The target is a bacterial DUF2190 domain-containing protein, or possibly one domain of it. Its site is a patch of strands and loops rich in small and nonpolar residues.

Target sequence: MSTTLKNISVYNPGQDITGEAGGSITARTFLKINGNRTGGGNINVVTATAAGRVCGVAANDAASGELVTIARGNSRVVKVTTAGIVVAGAEVEVGSAGKAVTLDAGVAVGYAITGAASGADAEISLY

Starting minibinder, 72 residues: QSDMERRILDIFYDALREMVRRGLRDPNEWVMIFGNLLAQRGVSRREVRKAIDELNAAMENFPEVLEEVRRQ

In silico complex, binder last:
């Protein structure tokens, strides 16, 4: 006898997933969903919009149409390039070019375990 | 707000003086020292958040600001 599950997880918590870049992507920047899955079955991602929601952080550089590994998952700590000073303990939102900035009026996407000067990588615990 | 702004500014310069004392030049070292001093002196994330634009502006010319502190 077997049990048929009617709602199987598409991705497990904290699992890296593969996306297809909808434009140029730089590693260690935030990504957002760009639309439905591509023809190859990959999730469709671009650099995140400032102050907006994210689906994870790029693990590699990718040109448009190339594959990108998406690091995601609550409490996962990843490096994210900053676009302003981020001190340890500060919450962050998406700034310019998918980079982390100190939370102001946008969507909080994580907090810094280790801060960084503008343009350097902070260690961000993702929400 | 005036007293907290002065506290944050004092800590800003204390972190730069520590960099001078240690011969450090990397702005990431400043951020680490600054963050530690904020914690030691009980300055909350909320107060730093309010000052972040001013801090970013002050740090735009980091080499010049560090050198100014070094000369003093």
């Amino acid at each position: 006898m077997s049990t048929t599950l009617k709602n199987i997880s598409v991705y497990n918590p904290g699992q890296d997933i593969t996306g297809e870049a909808g434009g140029s992507i730089t590693a260690r920047t935030f990504l957002k969903i760009n639309g439905n899955r591509t023809g190859g079955g990959n999730i469709n991602v671009v650099t995140a919009t400032a102050a907006g929601r994210v689906c994870g952080v790029a693990a590699n550089d990718a040109a448009s149409g190339e594959l990108v590994t998406i690091a995601r998952g609550n409490s996962r700590v990843v490096k994210v390039t900053t676009a302003g000073i981020v001190v340890a303990g500060a919450e962050v939102e998406v700034g310019s070019a998918g980079k982390a900035v100190t939370l102001d009026a946008g969507v909080a996407v994580g907090y810094a375990i280790t801060g960084a000067a503008s343009g350097a990588d902070a260690e961000i615990s993702l929400y | 707000q005036s007293d907290m702004e002065r506290r944050i500014l004092d800590i800003f310069y204390d972190a730069l003086r520590e960099m001078v004392r240690r011969g450090l030049r990397d702005p990431n070292e400043w951020v680490m020292i600054f963050g530690n001093l904020l914690a030691q002196r009980g300055v909350s994330r909320r107060e730093v958040r309010k000052a972040i634009d001013e801090l970013n502006a002050a740090m735009e010319n980091f080499p010049e600001v560090l050198e100014e502190v070094r000369r003093q």

The target's loops supply Gly84 through Ala88, Leu103, Asp104 and Gly115 through Ala117, while its strands supply Gly89 through Glu91, Thr102 and Ala120. The binder faces them with its second and third helices. Every structure and every effect on binding here comes from computation, not experiment. Each candidate is built from and compared with the parent sequence, meaning the best design so far.

Q: Is any binding penalty predicted from asparagine in place of both Phe34 and Arg45, with isoleucine in place of Leu38?

A: Yes, a large one. In the parent sequence, Phe34 rests on target Val87, Leu38 grazes it, and Arg45 hydrogen-bonds to the backbone of target Gly89. The candidate cannot be placed reliably, so its contacts are unknown. Losing the nonpolar cover over Val87 is one plausible cause.

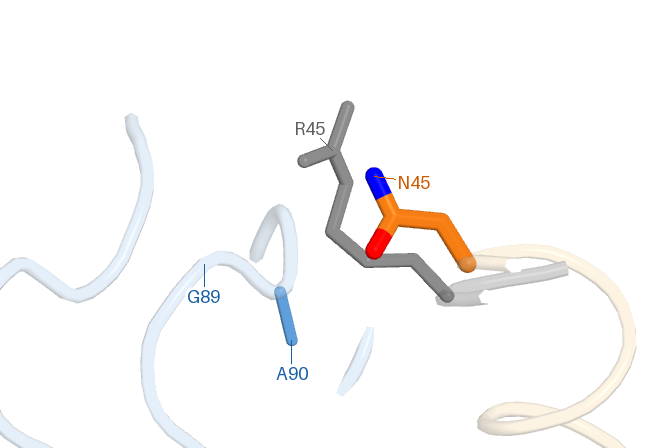
Asparagine in place of Arg45, overlaid on the parent's pose, with the old side chain gray, the new one orange, and target Gly89 and Ala90 blue. Dashes in these pictures mark polar contacts in a single prediction; only those that persist from model to model count as bonds in the text.

Q: With valine in place of Leu38, alanine in place of Ile52 and arginine in place of Leu55, is predicted binding upgraded or downgraded?

A: Downgraded sharply, and no dependable pose emerges. The parent's Ile52 lies against target Ile85, while Leu55 brushes that residue and Leu38 brushes target Val87. Shrinking two side chains and charging another probably suits this greasy patch poorly.

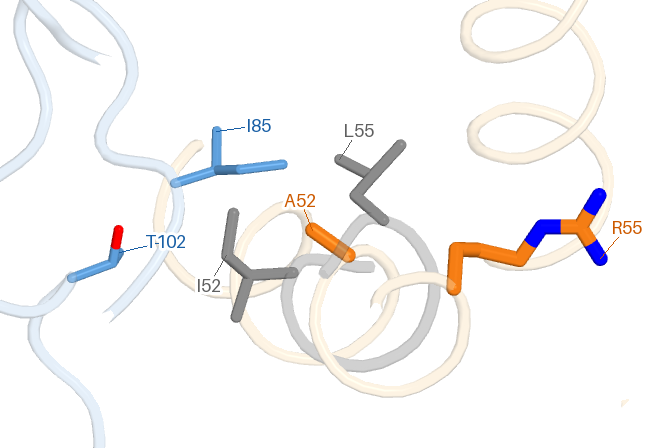
Alanine in place of Ile52 and arginine in place of Leu55, with target Ile85 and Thr102.

Q: How does modelled binding shift, if at all, with phenylalanine in place of Trp30 and aspartate in place of Asn56?

A: It shifts far downward, leaving the binder's placement uncertain. Both original residues contact target Ile85, and Asn56 also hydrogen-bonds to its backbone. A smaller ring may cover less of it, and a carboxylate may be costly to bury, but the effects cannot be separated.

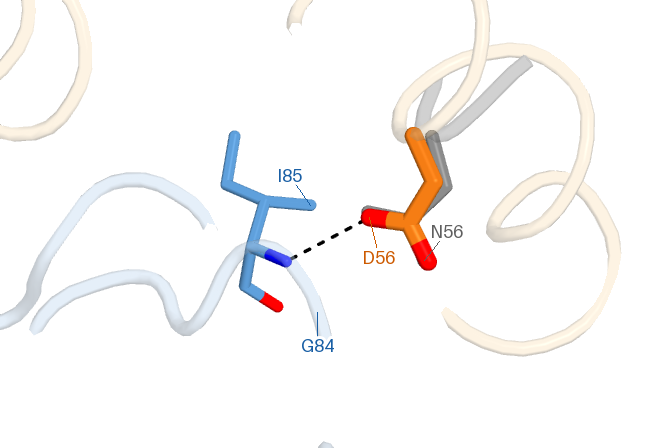
Aspartate in place of Asn56, with target Gly84 and Ile85.

Q: Can you tell me whether threonine in place of Met32, with tryptophan in place of Asn56, affects binding?

A: It seems to: predicted binding weakens greatly, with no trustworthy pose. In the parent sequence, Met32 leans on target Thr114 and Asn56 bonds to the backbone of target Ile85. Threonine has less reach, and a bulky indole is unlikely to fit where the small amide does.

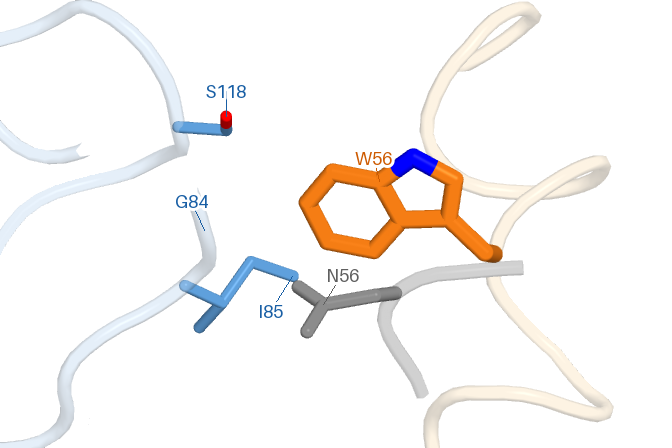
Tryptophan in place of Asn56, with target Gly84, Ile85 and Ser118.

Q: Any predicted binding penalty from glutamine in place of Ile52?

A: Yes, a penalty. Ile52 sits against target Ile85, whereas the candidate has no well-defined pose. Since this substitution comes alone, it suggests that a polar amide is a poor stand-in for hydrocarbon here.

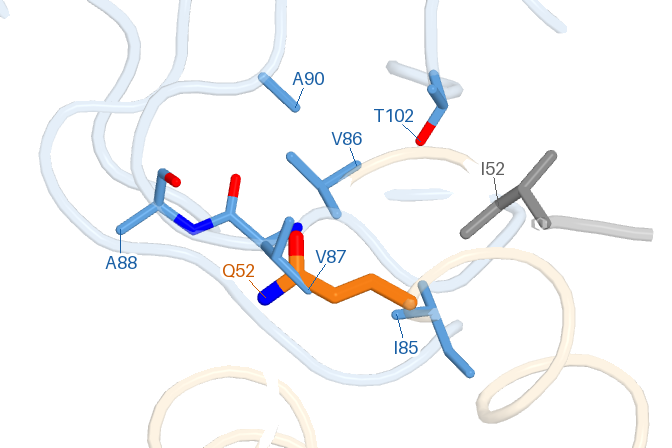
Glutamine in place of Ile52, overlaid on the parent's pose, with target residues including Ile85, Val87 and Thr102.

Q: For binding to the target, is proline in place of Arg45 an upgrade or a downgrade?

A: A predicted upgrade. This third-helix position gives up its hydrogen bond to the backbone of target Gly89, but proline nestles against Ala88 as well as Gly89 and Ala90. Binder Val48 now meets target Val87, and Arg49 trades its contacts with target Leu103 for a salt bridge to Asp104, although Asn56 stops pressing on target Ile85. A compact, rigid ring may suit this stretch of small residues. Pro45 joins the parent sequence.

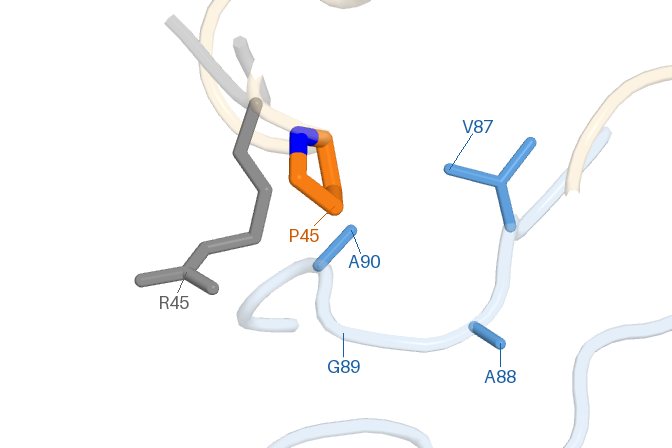
Proline in place of Arg45, with target Val87, Ala88, Gly89 and Ala90.

Q: Could you tell me how binding shifts, if at all, with glutamine in place of Leu38?

A: It is predicted to shift downward. Either side chain only skims target Val87, so direct contact explains little. Elsewhere, Pro45 loses target Ala88, and Arg49 leaves its salt bridge for target Thr102 and Leu103, hinting at an indirect effect. Leu38 stays.

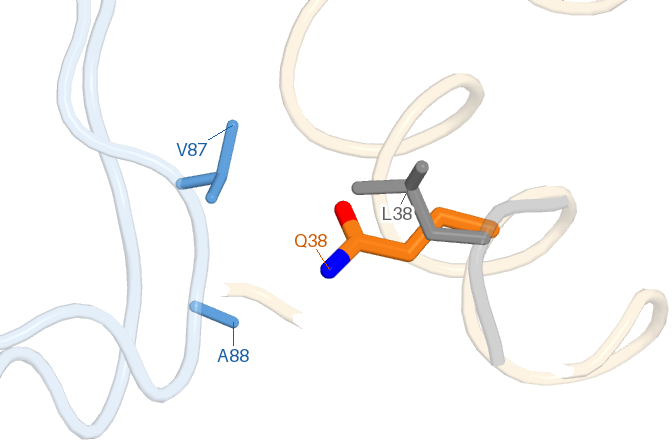
Glutamine in place of Leu38, with target Val87 and Ala88.

Q: Does alanine in place of Arg49, with lysine in place of Asp53, affect how the binder binds?

A: It seems to: computed binding improves greatly. The salt bridge to target Asp104 moves one turn along the third helix, from Arg49 to Lys53, where aspartate had no lasting contact. Ala49 only grazes target Thr102 and Leu103. Replacing a negative charge with a positive one near Asp104 plausibly helps, though neither substitution is tested alone. The gain comes despite Val31 losing target Gly115 and Pro45 losing target Ala88. Both substitutions are carried forward.

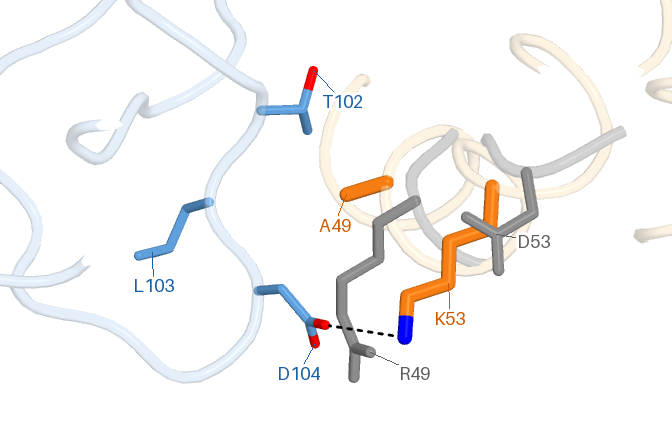
Alanine in place of Arg49 and lysine in place of Asp53, with target Thr102, Leu103 and Asp104.

Q: Any expected binding penalty from tyrosine in place of Phe34, alanine in place of Pro45 and glycine in place of Leu55?

A: Yes, a heavy one, and the pose becomes unreliable. Tyrosine adds a hydroxyl to the ring that meets target Val87, alanine removes the ring lying on target Gly89 and Ala90, and glycine tends to loosen helices. Any of these could contribute.

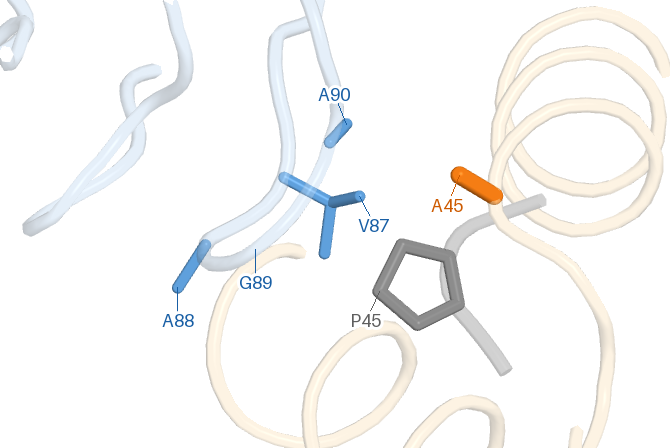
Alanine in place of Pro45, with target Val87 through Ala90.

Q: Is valine in place of both Ile52 and Lys53, with isoleucine in place of Leu55, an upgrade or a downgrade?

A: A large downgrade in predicted binding. Ile52 spans target Ile85 and Thr102, but the shorter valine reaches only Thr102, and Val53 cannot pair with target Asp104. Ile55 and Val31 gain contact with target Ile85 as Met59 loses it, which apparently fails to compensate.

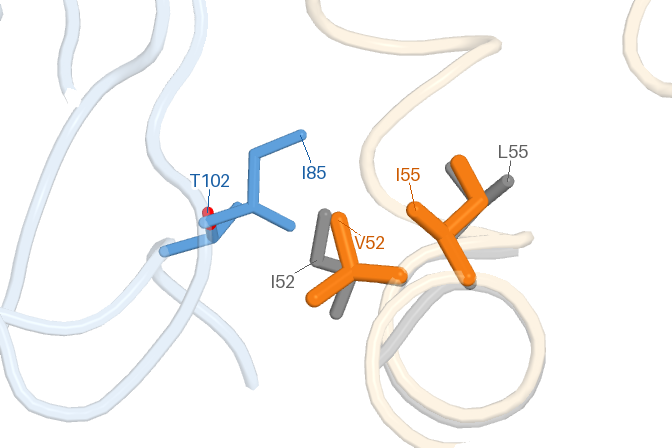
Valine in place of Ile52 and isoleucine in place of Leu55, with target Ile85 and Thr102.

Q: How does computed binding shift, if at all, with glutamine in place of Met32 and valine in place of Phe34?

A: It shifts steeply downward. Gln32 swaps contact with target Thr114 for a hydrogen bond to the Gly115 backbone, while Val34 scarcely reaches target Val87. Val31 picks up target Ile85 and Val87, but Trp30 loses Ile85 and the Lys53 salt bridge breaks. The missing aromatic ring is a reasonable suspect, though unproven.

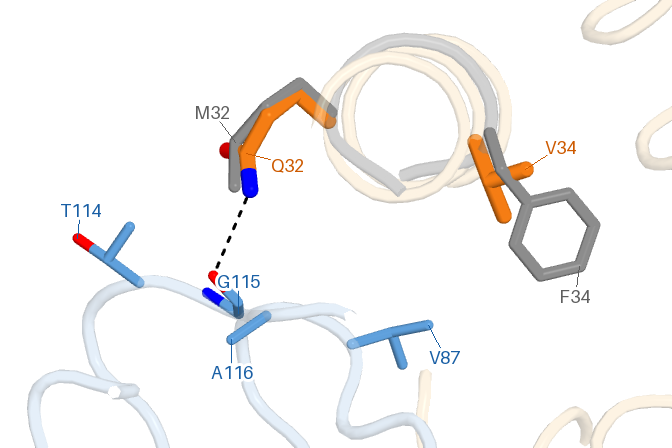
Glutamine in place of Met32 and valine in place of Phe34, with target Val87 and Thr114 through Ala116.

Q: Can you tell me whether alanine in place of Val31, with serine in place of both Met32 and Ala49, affects binding?

A: It seems to: modelled binding weakens greatly. Ala31 keeps target Ala116 but loses Ala117, Ser32 lets go of target Thr114, and Asn28 loses its backbone bond to target Ala117. Ser49 remains peripheral. Shorter side chains probably loosen the second helix's hold on this loop.

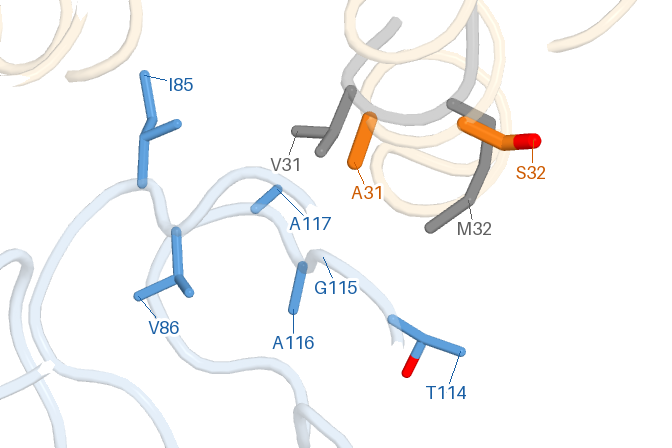
Alanine in place of Val31 and serine in place of Met32, with target residues including Thr114 through Ala117.

Q: Any predicted binding penalty from leucine in place of Ile52?

A: Yes, a large one. Leucine still touches target Ile85 and Thr102, and Asn56 gains packing against Ile85. However, Val48 loses target Val87 and Lys53 loses its salt bridge. The two isomers differ only in branching, so shape here seems to govern how the third helix sits.

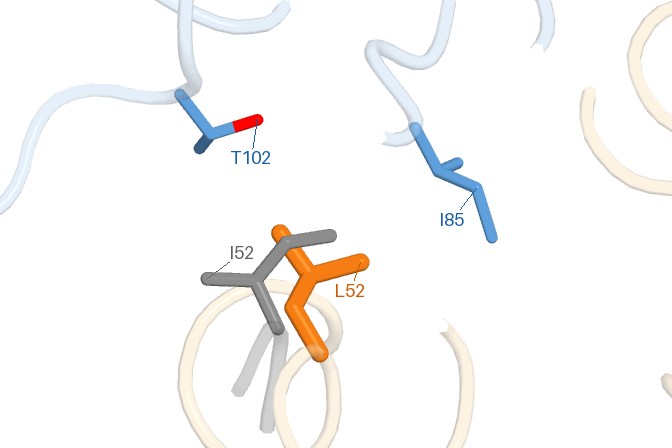
Leucine in place of Ile52, with target Ile85 and Thr102.

Q: Is the candidate with tryptophan in place of Leu9, glutamine in place of Met32 and isoleucine in place of Leu55 an upgrade or a downgrade?

A: An upgrade in predicted binding. Gln32 again exchanges target Thr114 for a hydrogen bond to the backbone of Gly115, which Val31 now also touches. Position 9, in the first helix, has no persistent target contact before or after, and position 55 still only brushes target Ile85. The new bond may explain the gain, but is not tested alone. All three substitutions enter the parent sequence.

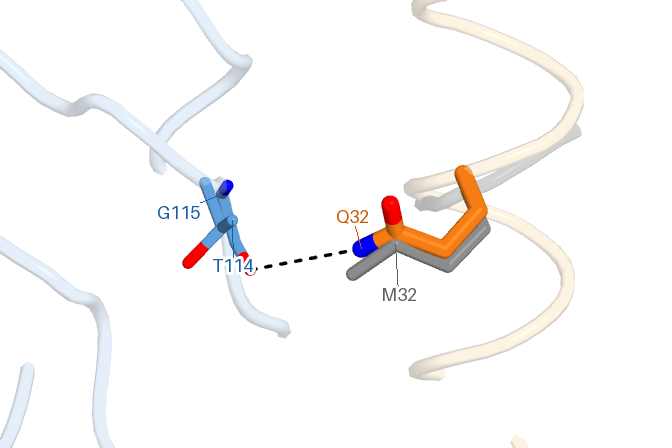
Glutamine in place of Met32, with target Thr114 and Gly115.

Q: Could you tell me how expected binding shifts, if at all, with phenylalanine in place of Asn28?

A: It shifts downward. Asn28 hydrogen-bonds to the backbone of target Ala117, which a phenyl ring cannot do. Phe28 merely skims target Gly115 and Ala117, and neighbouring Pro27 loses Ala117 too. This loop's backbone appears to favor a polar partner over bulk.

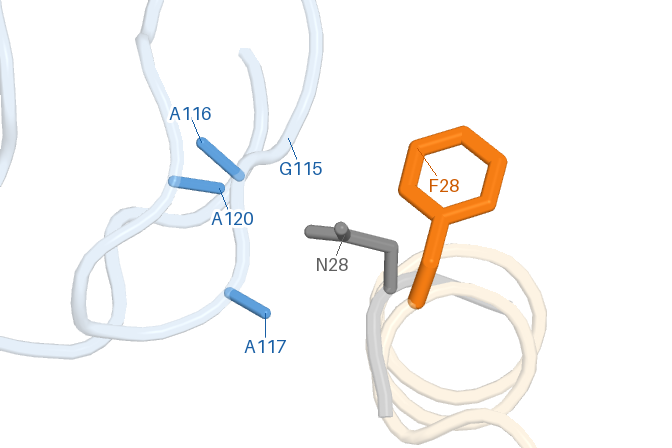
Phenylalanine in place of Asn28, with target Gly115, Ala116, Ala117 and Ala120.

Q: Does methionine in place of Val48 affect how the binder binds the target?

A: It seems to: predicted binding weakens. Both side chains rest on target Val87. Binder Val31 and Leu38 also close in on it, while Val31 leaves target Gly115. The contacts do not clearly explain the decline, though ordering a flexible methionine may carry a cost.

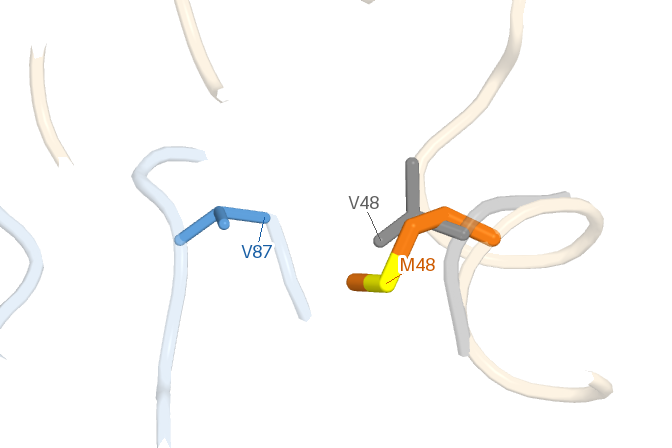
Methionine in place of Val48, with target Val87.

Q: Any computed binding penalty from isoleucine in place of Phe34, phenylalanine in place of Leu38 and histidine in place of Lys53?

A: Yes, a penalty. Neither Ile34 nor Phe38 keeps steady contact with the target, and Val48 also loses target Val87, so a ring at 38 does not seem to replace one at 34. His53 offers target Asp104 a hydrogen bond instead of a salt bridge, probably a poorer match for its charge.

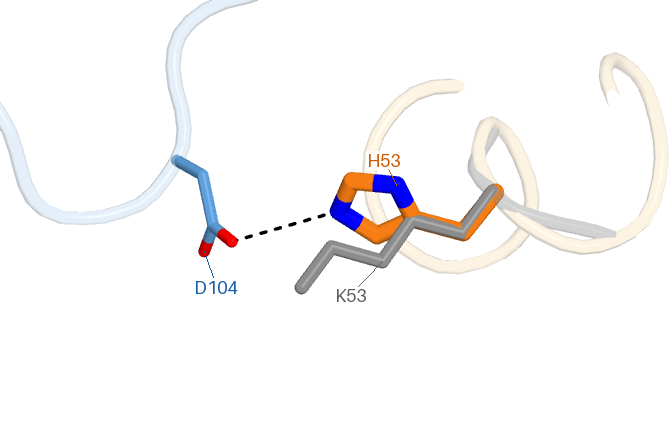
Histidine in place of Lys53, with target Asp104.

Q: With methionine in place of Gln32, tyrosine in place of Leu38 and aspartate in place of Asn56, is the candidate an upgrade or a downgrade?

A: A large predicted downgrade. Met32 returns to target Thr114, giving up the Gly115 bond, and Trp30 loses target Ile85. Yet Tyr38 lies against target Val87 and bonds to the Ala88 backbone, while Asp56 keeps the Ile85 backbone bond, so contacts alone hardly explain the drop. Burying aspartate's charge may be costly, consistent with the earlier Asp56 candidate, though neither isolates it.

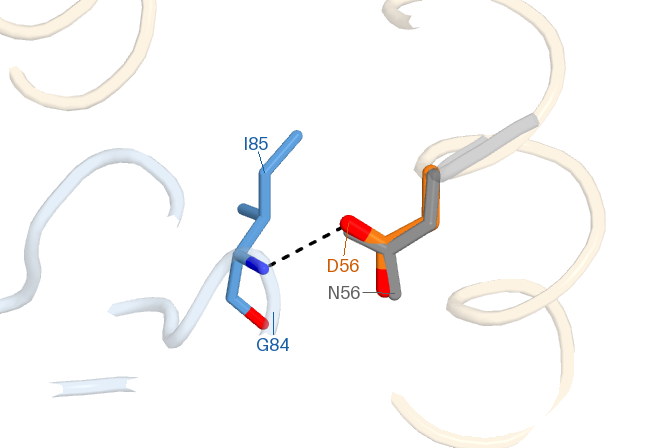
Aspartate in place of Asn56, with target Gly84 and Ile85.

The best design overall carries Trp9, Gln32, Pro45, Ala49, Lys53 and Ile55. It is predicted to bind far better than the start, and its interface is modelled with confidence.

Final sequence: QSDMERRIWDIFYDALREMVRRGLRDPNEWVQIFGNLLAQRGVSPREVAKAIKEINAAMENFPEVLEEVRRQ

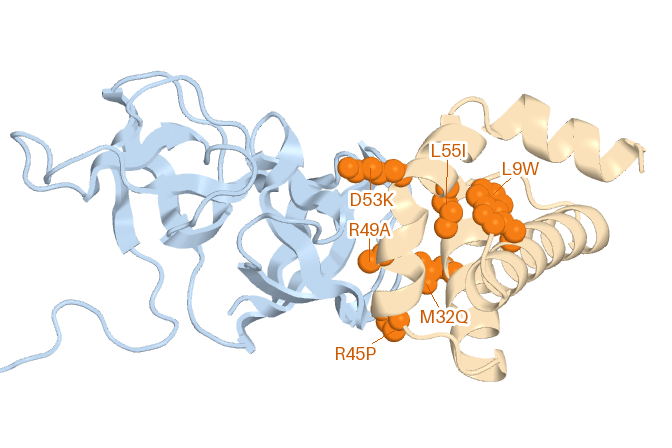
The final complex, with the target pale blue, the binder pale orange and side chains that differ from the start as orange spheres.

The predictions favor a binder that covers target Ile85 and Val87 with closely fitted nonpolar side chains: Trp30, Ile52 and Met59 on the former, and aromatic Phe34 and compact Val48 on the latter. Position 52 is particular about shape, preferring isoleucine even to leucine. Pro45 suits target Gly89 and Ala90, while Pro27 and Val31 lie along the target loop around Ala117.

Around this core, the predictions favor neutral amides at binder positions 28, 32 and 56, bonding to the target backbone at Ala117, Gly115 and Ile85 respectively. They also favor lysine at 53, together with a small residue at 49, opposite target Asp104.

Single substitutions argue against glutamine at 38 or 52, phenylalanine at 28 and methionine at 48. Combined ones argue, less directly, against shrinking 31 or 34, removing the positive charge at 53, or putting charge or bulk at 56.